Target: UbiC transcription regulator-associated domain-containing protein from Pigmentiphaga sp. NML080357

Target sequence: MMRRLHSRDGHPYLAARFVLDRELFKQGPPKRFRHEATLPILHELAGKRIAQANQVMTIGSADREMAALLELPLNAPVAHVVRRAIDTSGKLIYVGEGIYRGDSVRLEIALI

Starting minibinder: MTEEEKKIKILKELLKELKEILKSGELSDENYAKVMVYMAELHKIISEDPSREMTKLIFEVMVLVDEIMEGINSN

Structure prediction before any mutation:
């Protein structure tokens, strides 16, 4: 499992973690996963073998730990995004989780 | 146009938009908000039984989102 905190202009916006198939992690090699985005590497290594790709996004509130990590007020809005990839043999080869700050996100929906 | 064809068209539009953001090399407030909206749009599109073409496009969208949100500032 790898965990990362991403910042822009000195302000954290994403706390991420992922679990990757052991053999794919070794093939990366492991040092690439420490320094580069994970899914682009996974696409290079196993993109043709992806049989299912899924993302679940839930809007929630920052708990105390996440508020501290992202430098947000307690209960500030966040997006919890979970991504999964399953290969052609039915194996779950990737699970990624990201907590994104949501305090500047606006969604407009046309009701027509 | 079938529901699948509509979803494929939307996925291709998302790829185009995400590629433009990645090319800019900048995760501005505007681009951050756009990517968040696009992740929400992807969530709505994902079906219980996607075709192979849809699966490929869904994964490619996820790859670009990851590259933008985790790659631009990772070095």
């Amino acid at each position: 499992m790898m965990r990362r905190l991403h910042s822009r202009d000195g302000h954290p916006y994403l706390a991420a973690r992922f679990v990757l198939d052991r053999e794919l992690f070794k093939q990366g090699p492991p040092k690439r996963f420490r320094h580069e985005a994970t899914l682009p590497i996974l696409h290079e290594l196993a993109g043709k073998r992806i049989a299912q790709a899924n993302q679940v996004m839930t809007i929630g509130s920052a708990d105390r730990e996440m508020a501290a990590l992202l430098e947000l007020p307690l209960n500030a809005p966040v997006a919890h995004v979970v991504r999964r990839a399953i290969d052609t043999s039915g194996k779950l080869i990737y699970v990624g989780e990201g907590i994104y700050r949501g305090d500047s996100v606006r969604l407009e929906i046309a009701l027509i | 146009m079938t529901e699948e064809e509509k979803k494929i068209k939307i996925l291709k539009e998302l790829l185009k938009e995400l590629k433009e953001i990645l090319k800019s090399g900048e995760l501005s407030d505007e681009n951050y908000a756009k990517v968040m909206v696009y992740m929400a749009e992807l969530h709505k599109i994902i079906s219980e039984d996607p075709s192979r073409e849809m699966t490929k496009l869904i994964f490619e969208v996820m790859v670009l989102v990851d590259e933008i949100m985790e790659g631009i500032n990772s070095n």

All structures here were computed rather than measured, so every effect on binding is a prediction.

## Mutant 1

L27->F/D29->E/V37->I/T55->D altered four contacts of the starting design. Binder L27 lay against target R8 and Y13, D29 formed a salt bridge with R8, V37 touched target L107, and T55 rested on target A51 and Q52. The combination was predicted to be highly unfavorable to binding. No reliable complex emerged, so the responsible mutation could not be identified, and the starting design was kept.

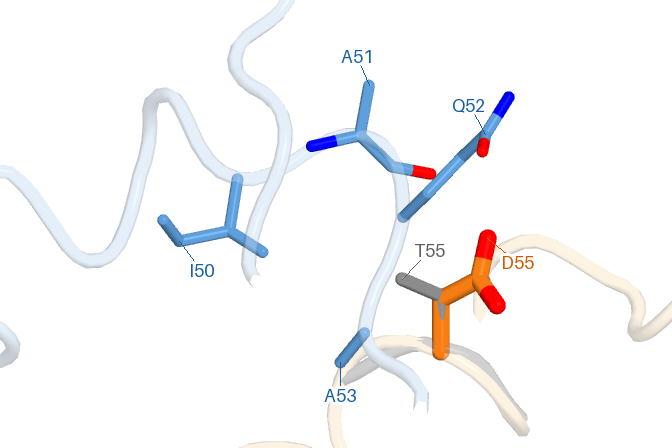
T55->D laid onto the earlier pose near target I50, A51, Q52 and A53, with the old side chain gray, the new one orange and target residues blue. These views use one predicted model apiece and draw its polar contacts as dashes; the description keeps to bonds found in a majority of the models.

## Mutant 2

H43->S shortened a side chain in binder helix 2 that had leaned on target V56. Predicted affinity improved. Serine hydrogen-bonded to target Q55 and to the backbone of Q55 and M57, while binder M36 and M39 gained contact with M57. A small hydroxyl side chain probably suited the exposed backbone of this strand better than a bulky ring. This became the best design so far.

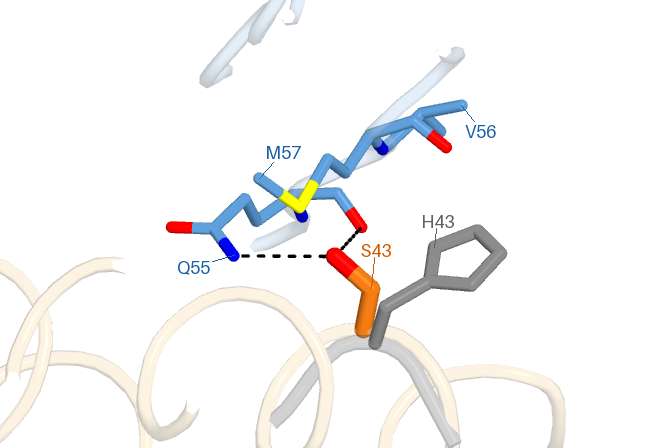
H43->S beside target Q55, V56 and M57.

## Mutant 3

M36->L replaced a helix 2 methionine that touched target M57, Y100 and V105. The mutation likely left complex formation unaffected. Leucine kept Y100 and V105 but lost M57, and nearby contacts shifted, suggesting that either hydrophobic side chain could serve. M36 was retained.

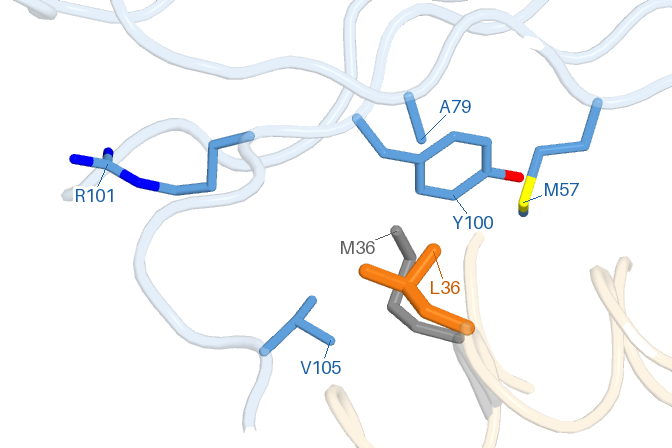
M36->L among target M57, A79, Y100, R101 and V105.

## Mutant 4

In L27->M/A40->D/V63->E/N73->S, binder L27 had contacted target R8 and Y13, and V63 had nestled against target L39, P40 and H43. Binder A40 only grazed target M57, as N73 did S7, R8 and Y13. In the best design so far, this set seemed severely detrimental to predicted binding. It gave no dependable pose and was dropped. Placing carboxylates against nonpolar surface at 40 and 63 may have been costly, but neither was tested alone.

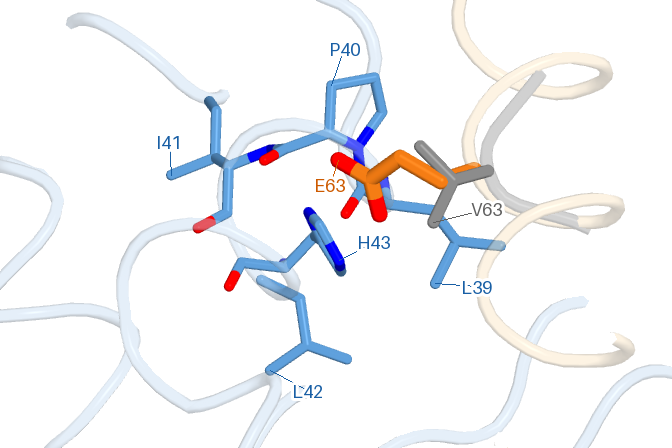
V63->E laid onto the earlier pose near target L39, P40, I41, L42 and H43.

## Mutant 5

I72->Y changed a residue at the end of binder helix 3 that had no stable target contact. Computed affinity was essentially unchanged. The backbone of Y72 hydrogen-bonded to target H6, and binder N73 and N75 paired with the backbone of target S7 and L5, while binder M36 lost M57. The new bonds brought no evident net gain, and the mutant was set aside.

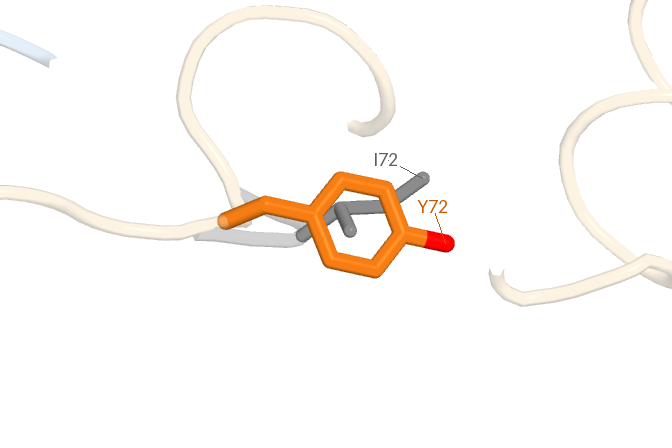
I72->Y, with no target residue close enough to draw.

## Mutant 6

V65->T/I72->Y/N73->S/S74->D altered helix 3 and the tail. Binder V65 had only brushed target R83, I72 had no lasting contact, N73 skimmed target S7, R8 and Y13, and S74 hydrogen-bonded to the backbone of target H35. Together, the mutations were predicted to favor complex formation.

T65 hydrogen-bonded to R83, and S73 to target H6 and the S7 backbone. D74 paired backbone to backbone with S7 and bonded to the backbone of target D9, despite their like charges. Binder N75 also reached S7, while Y72 had no stable contact. The added polar anchoring plausibly outweighed a few contacts lost along helix 2, though no single mutation could be credited. All four were carried forward with S43 as the best design so far.

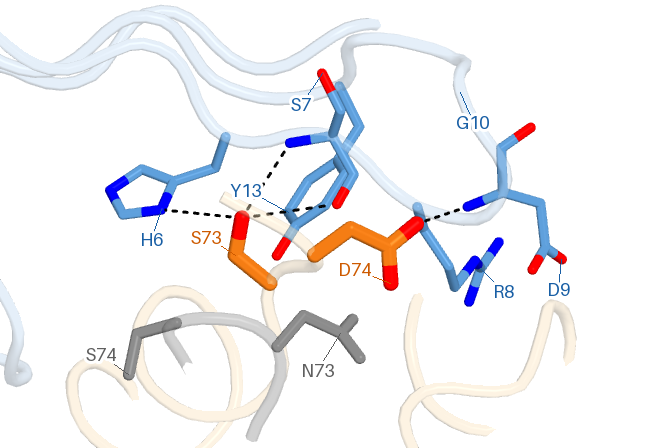
S74->D and N73->S, with the old binder laid onto the new pose, near target H6, S7, R8, D9, G10 and Y13.

## Mutant 7

S43->T added a methyl group to the binder serine that touched target V56 and hydrogen-bonded to Q55 and the M57 backbone. It seemed inconsequential for predicted binding. Threonine kept these interactions, supporting the idea that a small hydroxyl side chain suited the site. S43 stayed.

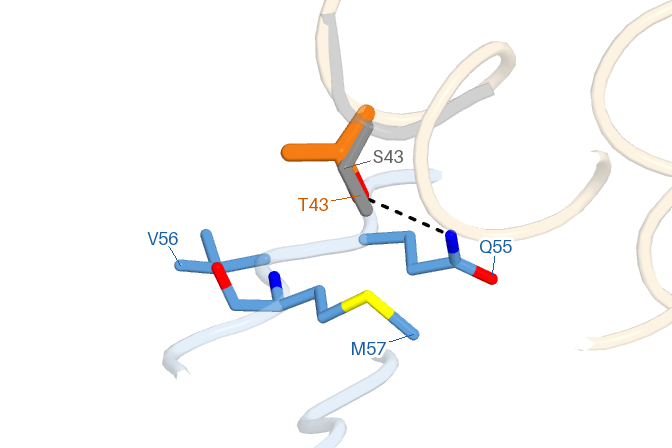
S43->T beside target Q55, V56 and M57.

## Mutant 8

I46->V trimmed a binder loop residue that had touched target N54 and Q55 at the start but no longer did so consistently. Modelled affinity stayed about the same. Valine also made no regular contact, so there was probably little to lose. I46 was kept.

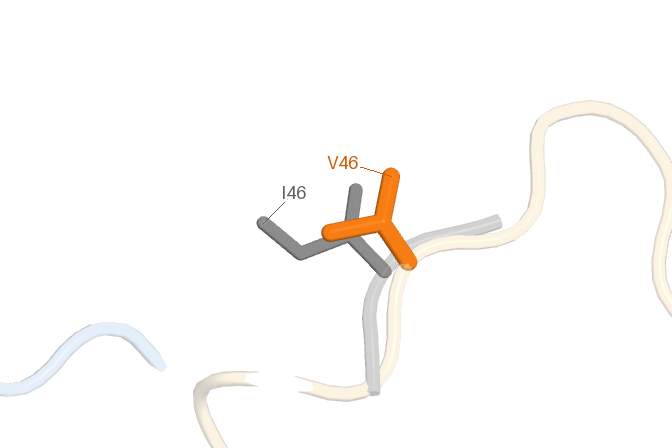
I46->V, with no target residue near enough to show.

## Mutant 9

S28->Q/M39->F/M62->E/S73->L touched several parts of the interface. The binder's S28 backbone had bonded to target R8, M39 lay on target M57 and Y100, M62 covered target L39, A53 and R83, and S73 bonded to target H6 and S7. The set was predicted to strongly disfavor complex formation. With no credible pose, the cause remained uncertain, though a charge against target L39 and A53, crowding by F39 and loss of the S73 hydroxyl were all candidates. None was kept.

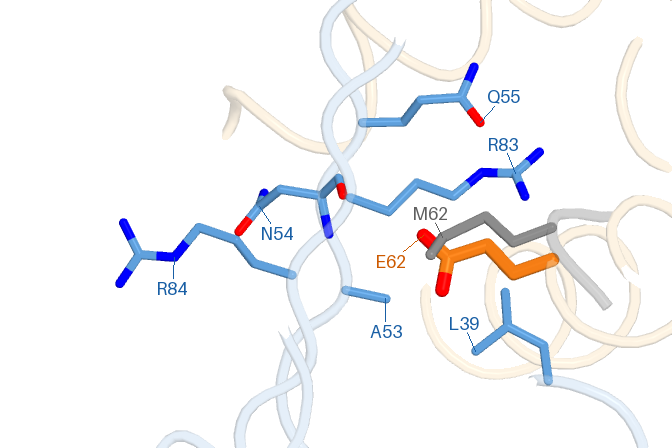
M62->E laid onto the earlier pose near target L39, A53, N54, Q55, R83 and R84.

## Mutant 10

S43->L/F59->N/D66->G/E70->R replaced the binder's hydrogen-bonding S43 and three helix 3 residues. F59 had sat among target L39, L42, H43, I50 and A53. D66 had bonded to the backbone of target T38 and L39 and formed a salt bridge with R83, while E70 touched target H6 and A37. These mutations appeared very unfavorable to modelled binding. No trustworthy pose was found, perhaps because hydrophobic packing and polar anchors were removed together. The mutant was discarded.

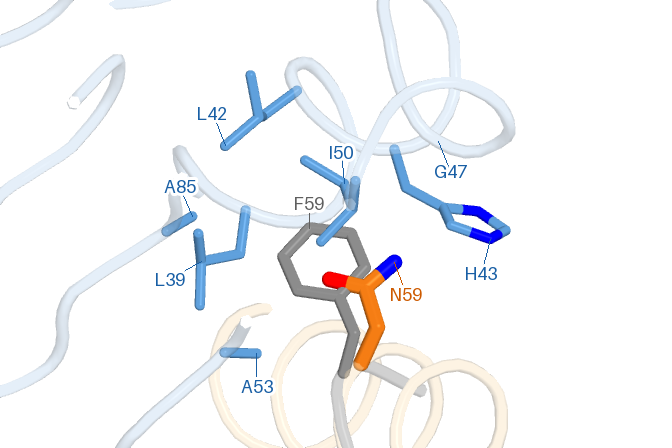
F59->N laid onto the earlier pose near target L39, L42, H43, G47, I50, A53 and A85.

## Mutant 11

L57->A shortened a binder helix 3 residue with no persistent target contact. Expected affinity was about unchanged. Alanine likewise stayed clear of the target, suggesting that this position contributed little to the interface. L57 was retained.

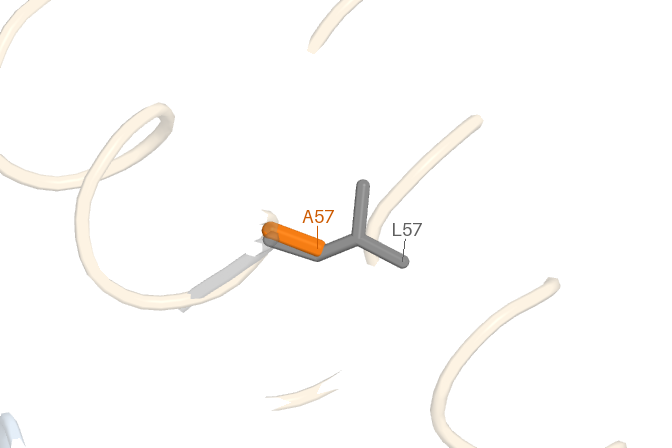
L57->A, with no target residue within drawing range.

## Mutant 12

In Y32->M/D66->F/E67->Y/S73->Y, binder Y32 had lain against target Y13, Y100 and V105 and bonded to the R101 backbone. Binder D66 engaged target T38, L39 and R83, E67 touched target P40, and S73 bonded to H6 and S7. The combination likely disfavored complex formation by a wide margin.

M32 touched only target R8 and Y13, and Y73 lost hold of the target. Y67 still met P40, while F66 covered target A37 through P40 and R83 without the aspartate's bonds. The rings apparently could not make up for the lost polar interactions, and the mutant was rejected.

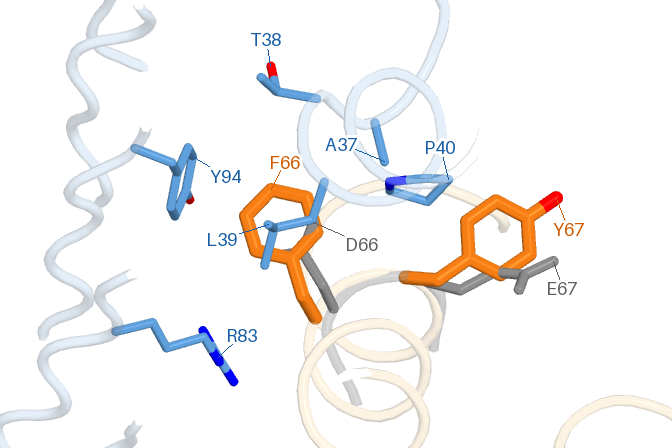
D66->F and E67->Y near target A37, T38, L39, P40, R83 and Y94.

## Mutant 13

M36->F/F59->Y/M62->F/E70->A changed the binder residues resting on target Y100 and V105 (M36), the patch from L39 to A53 (F59 and M62), and H6 and A37 (E70). The set seemed unfavorable to predicted binding.

F36 touched more of the target, and A70 kept the glutamate's contacts. Y59 bonded to the backbone of target H43 but lost L39, L42 and A53. F62 also left target L39, shifting toward N54 and Q55, and binder D66 lost its salt bridge with R83. The larger side chains may have unseated helix 3, although their effects were not separated. None was adopted.

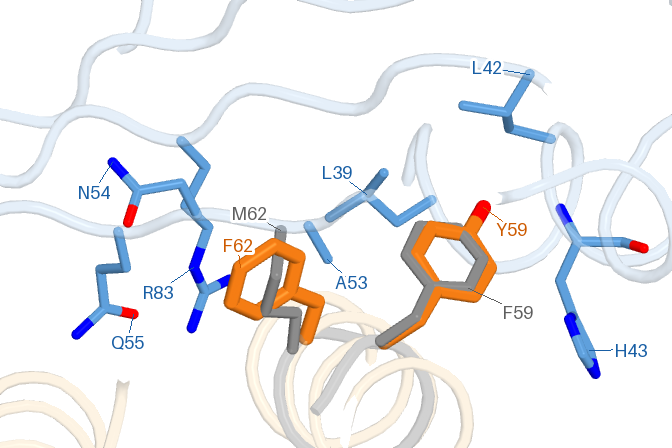
F59->Y and M62->F near target L39, L42, H43, A53, N54, Q55 and R83.

## Mutant 14

M36->L was tried again, now with the altered tail, where the binder methionine touched target Y100 and V105. Predicted affinity was effectively unchanged. Leucine kept only Y100, while binder M39 traded target M57 for V81 and Y32 gained a bond to the backbone of target Y13. These shifts may have balanced out, and M36 stayed.

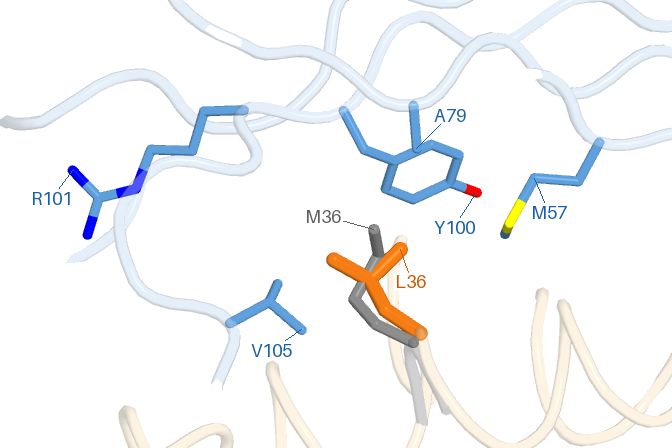
M36->L among target M57, A79, Y100, R101 and V105.

## Mutant 15

D29->Q neutralized the binder helix 2 residue that formed a salt bridge with target R8. It likely had little effect on complex formation. Glutamine rested on target S104 instead, suggesting that the bridge was dispensable or that the new contact compensated. D29 was kept.

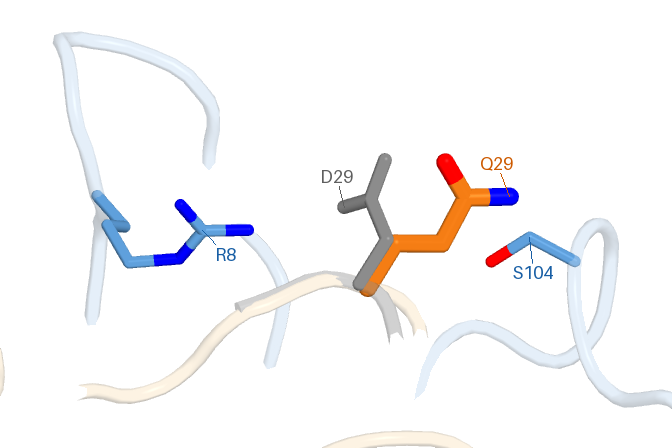
D29->Q near target R8 and S104.

## Mutant 16

In S28->D/D66->Y/E70->T/N75->P, the binder's S28 backbone had bonded to target R8, and D66 to target T38, L39 and R83. Binder E70 touched target H6 and A37, and N75 bonded to the S7 backbone. The combination appeared detrimental to computed binding.

D28 kept its backbone bond, but Y66 merely lay against target A37, L39 and R83, and T70 retained only H6. P75 had no stable contact, binder S73 lost its bond to S7, and F59 lost target L39. Weaker anchoring of both helix 3 and the tail was a plausible cause, and the mutant was dropped.

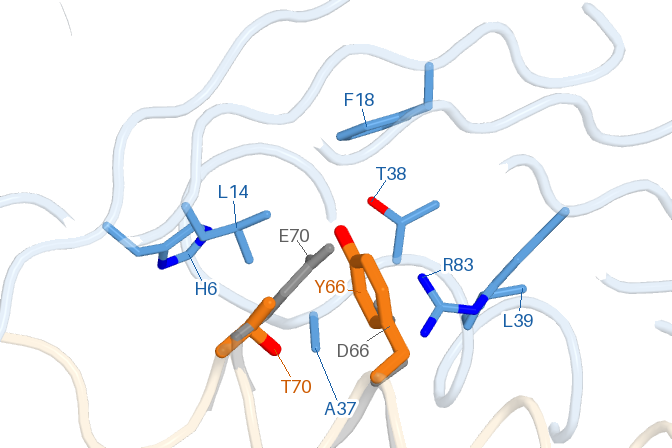
D66->Y and E70->T near target H6, L14, F18, A37, T38, L39 and R83.

## Best design and what the target favors

The best design overall was mutant 6, carrying H43->S/V65->T/I72->Y/N73->S/S74->D. It had a confidently modelled interface and was predicted to bind better than the starting design.

Final sequence: MTEEEKKIKILKELLKELKEILKSGELSDENYAKVMVYMAELSKIISEDPSREMTKLIFEVMVLTDEIMEGYSDN

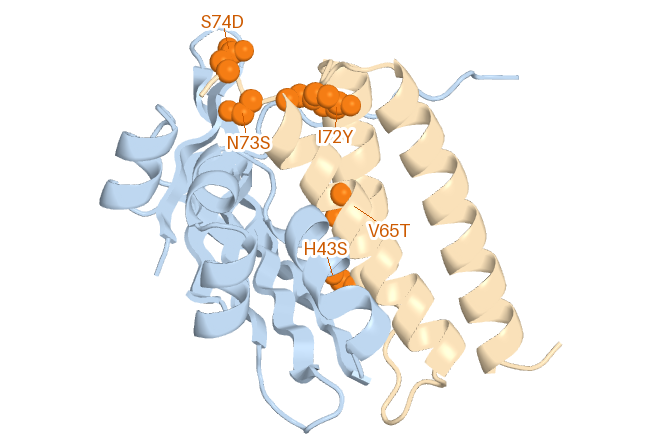
The final complex, with the target pale blue, the binder pale orange and side chains differing from the start as orange spheres.

The predictions favored a hydrophobic center flanked by hydrogen bonds. Binder F59, M62 and V63 covered the target patch around L39, P40 and A53, while Y32, M36 and M39 gathered around target Y100. Leucine served about as well as methionine at 36.

The clearest single preference was a small hydroxyl side chain, serine or threonine, at binder position 43 against target Q55 to M57. The predictions also favored keeping aspartate at binder 66, which engaged both the T38 and L39 backbone and R83 of the target. T65 beside R83 and a small, polar S73 and D74 along target H6 to D9 were favored as part of a group. Binder positions 29, 46, 57 and 72 each tolerated the substitution tested alone.

The predictions argued against charges at binder 62 or 63, larger aromatics or polar residues at 59, bulky residues at 62 or 73, and any of the tested replacements for D66. Each warning came from combined mutations, so the individual costs remained uncertain.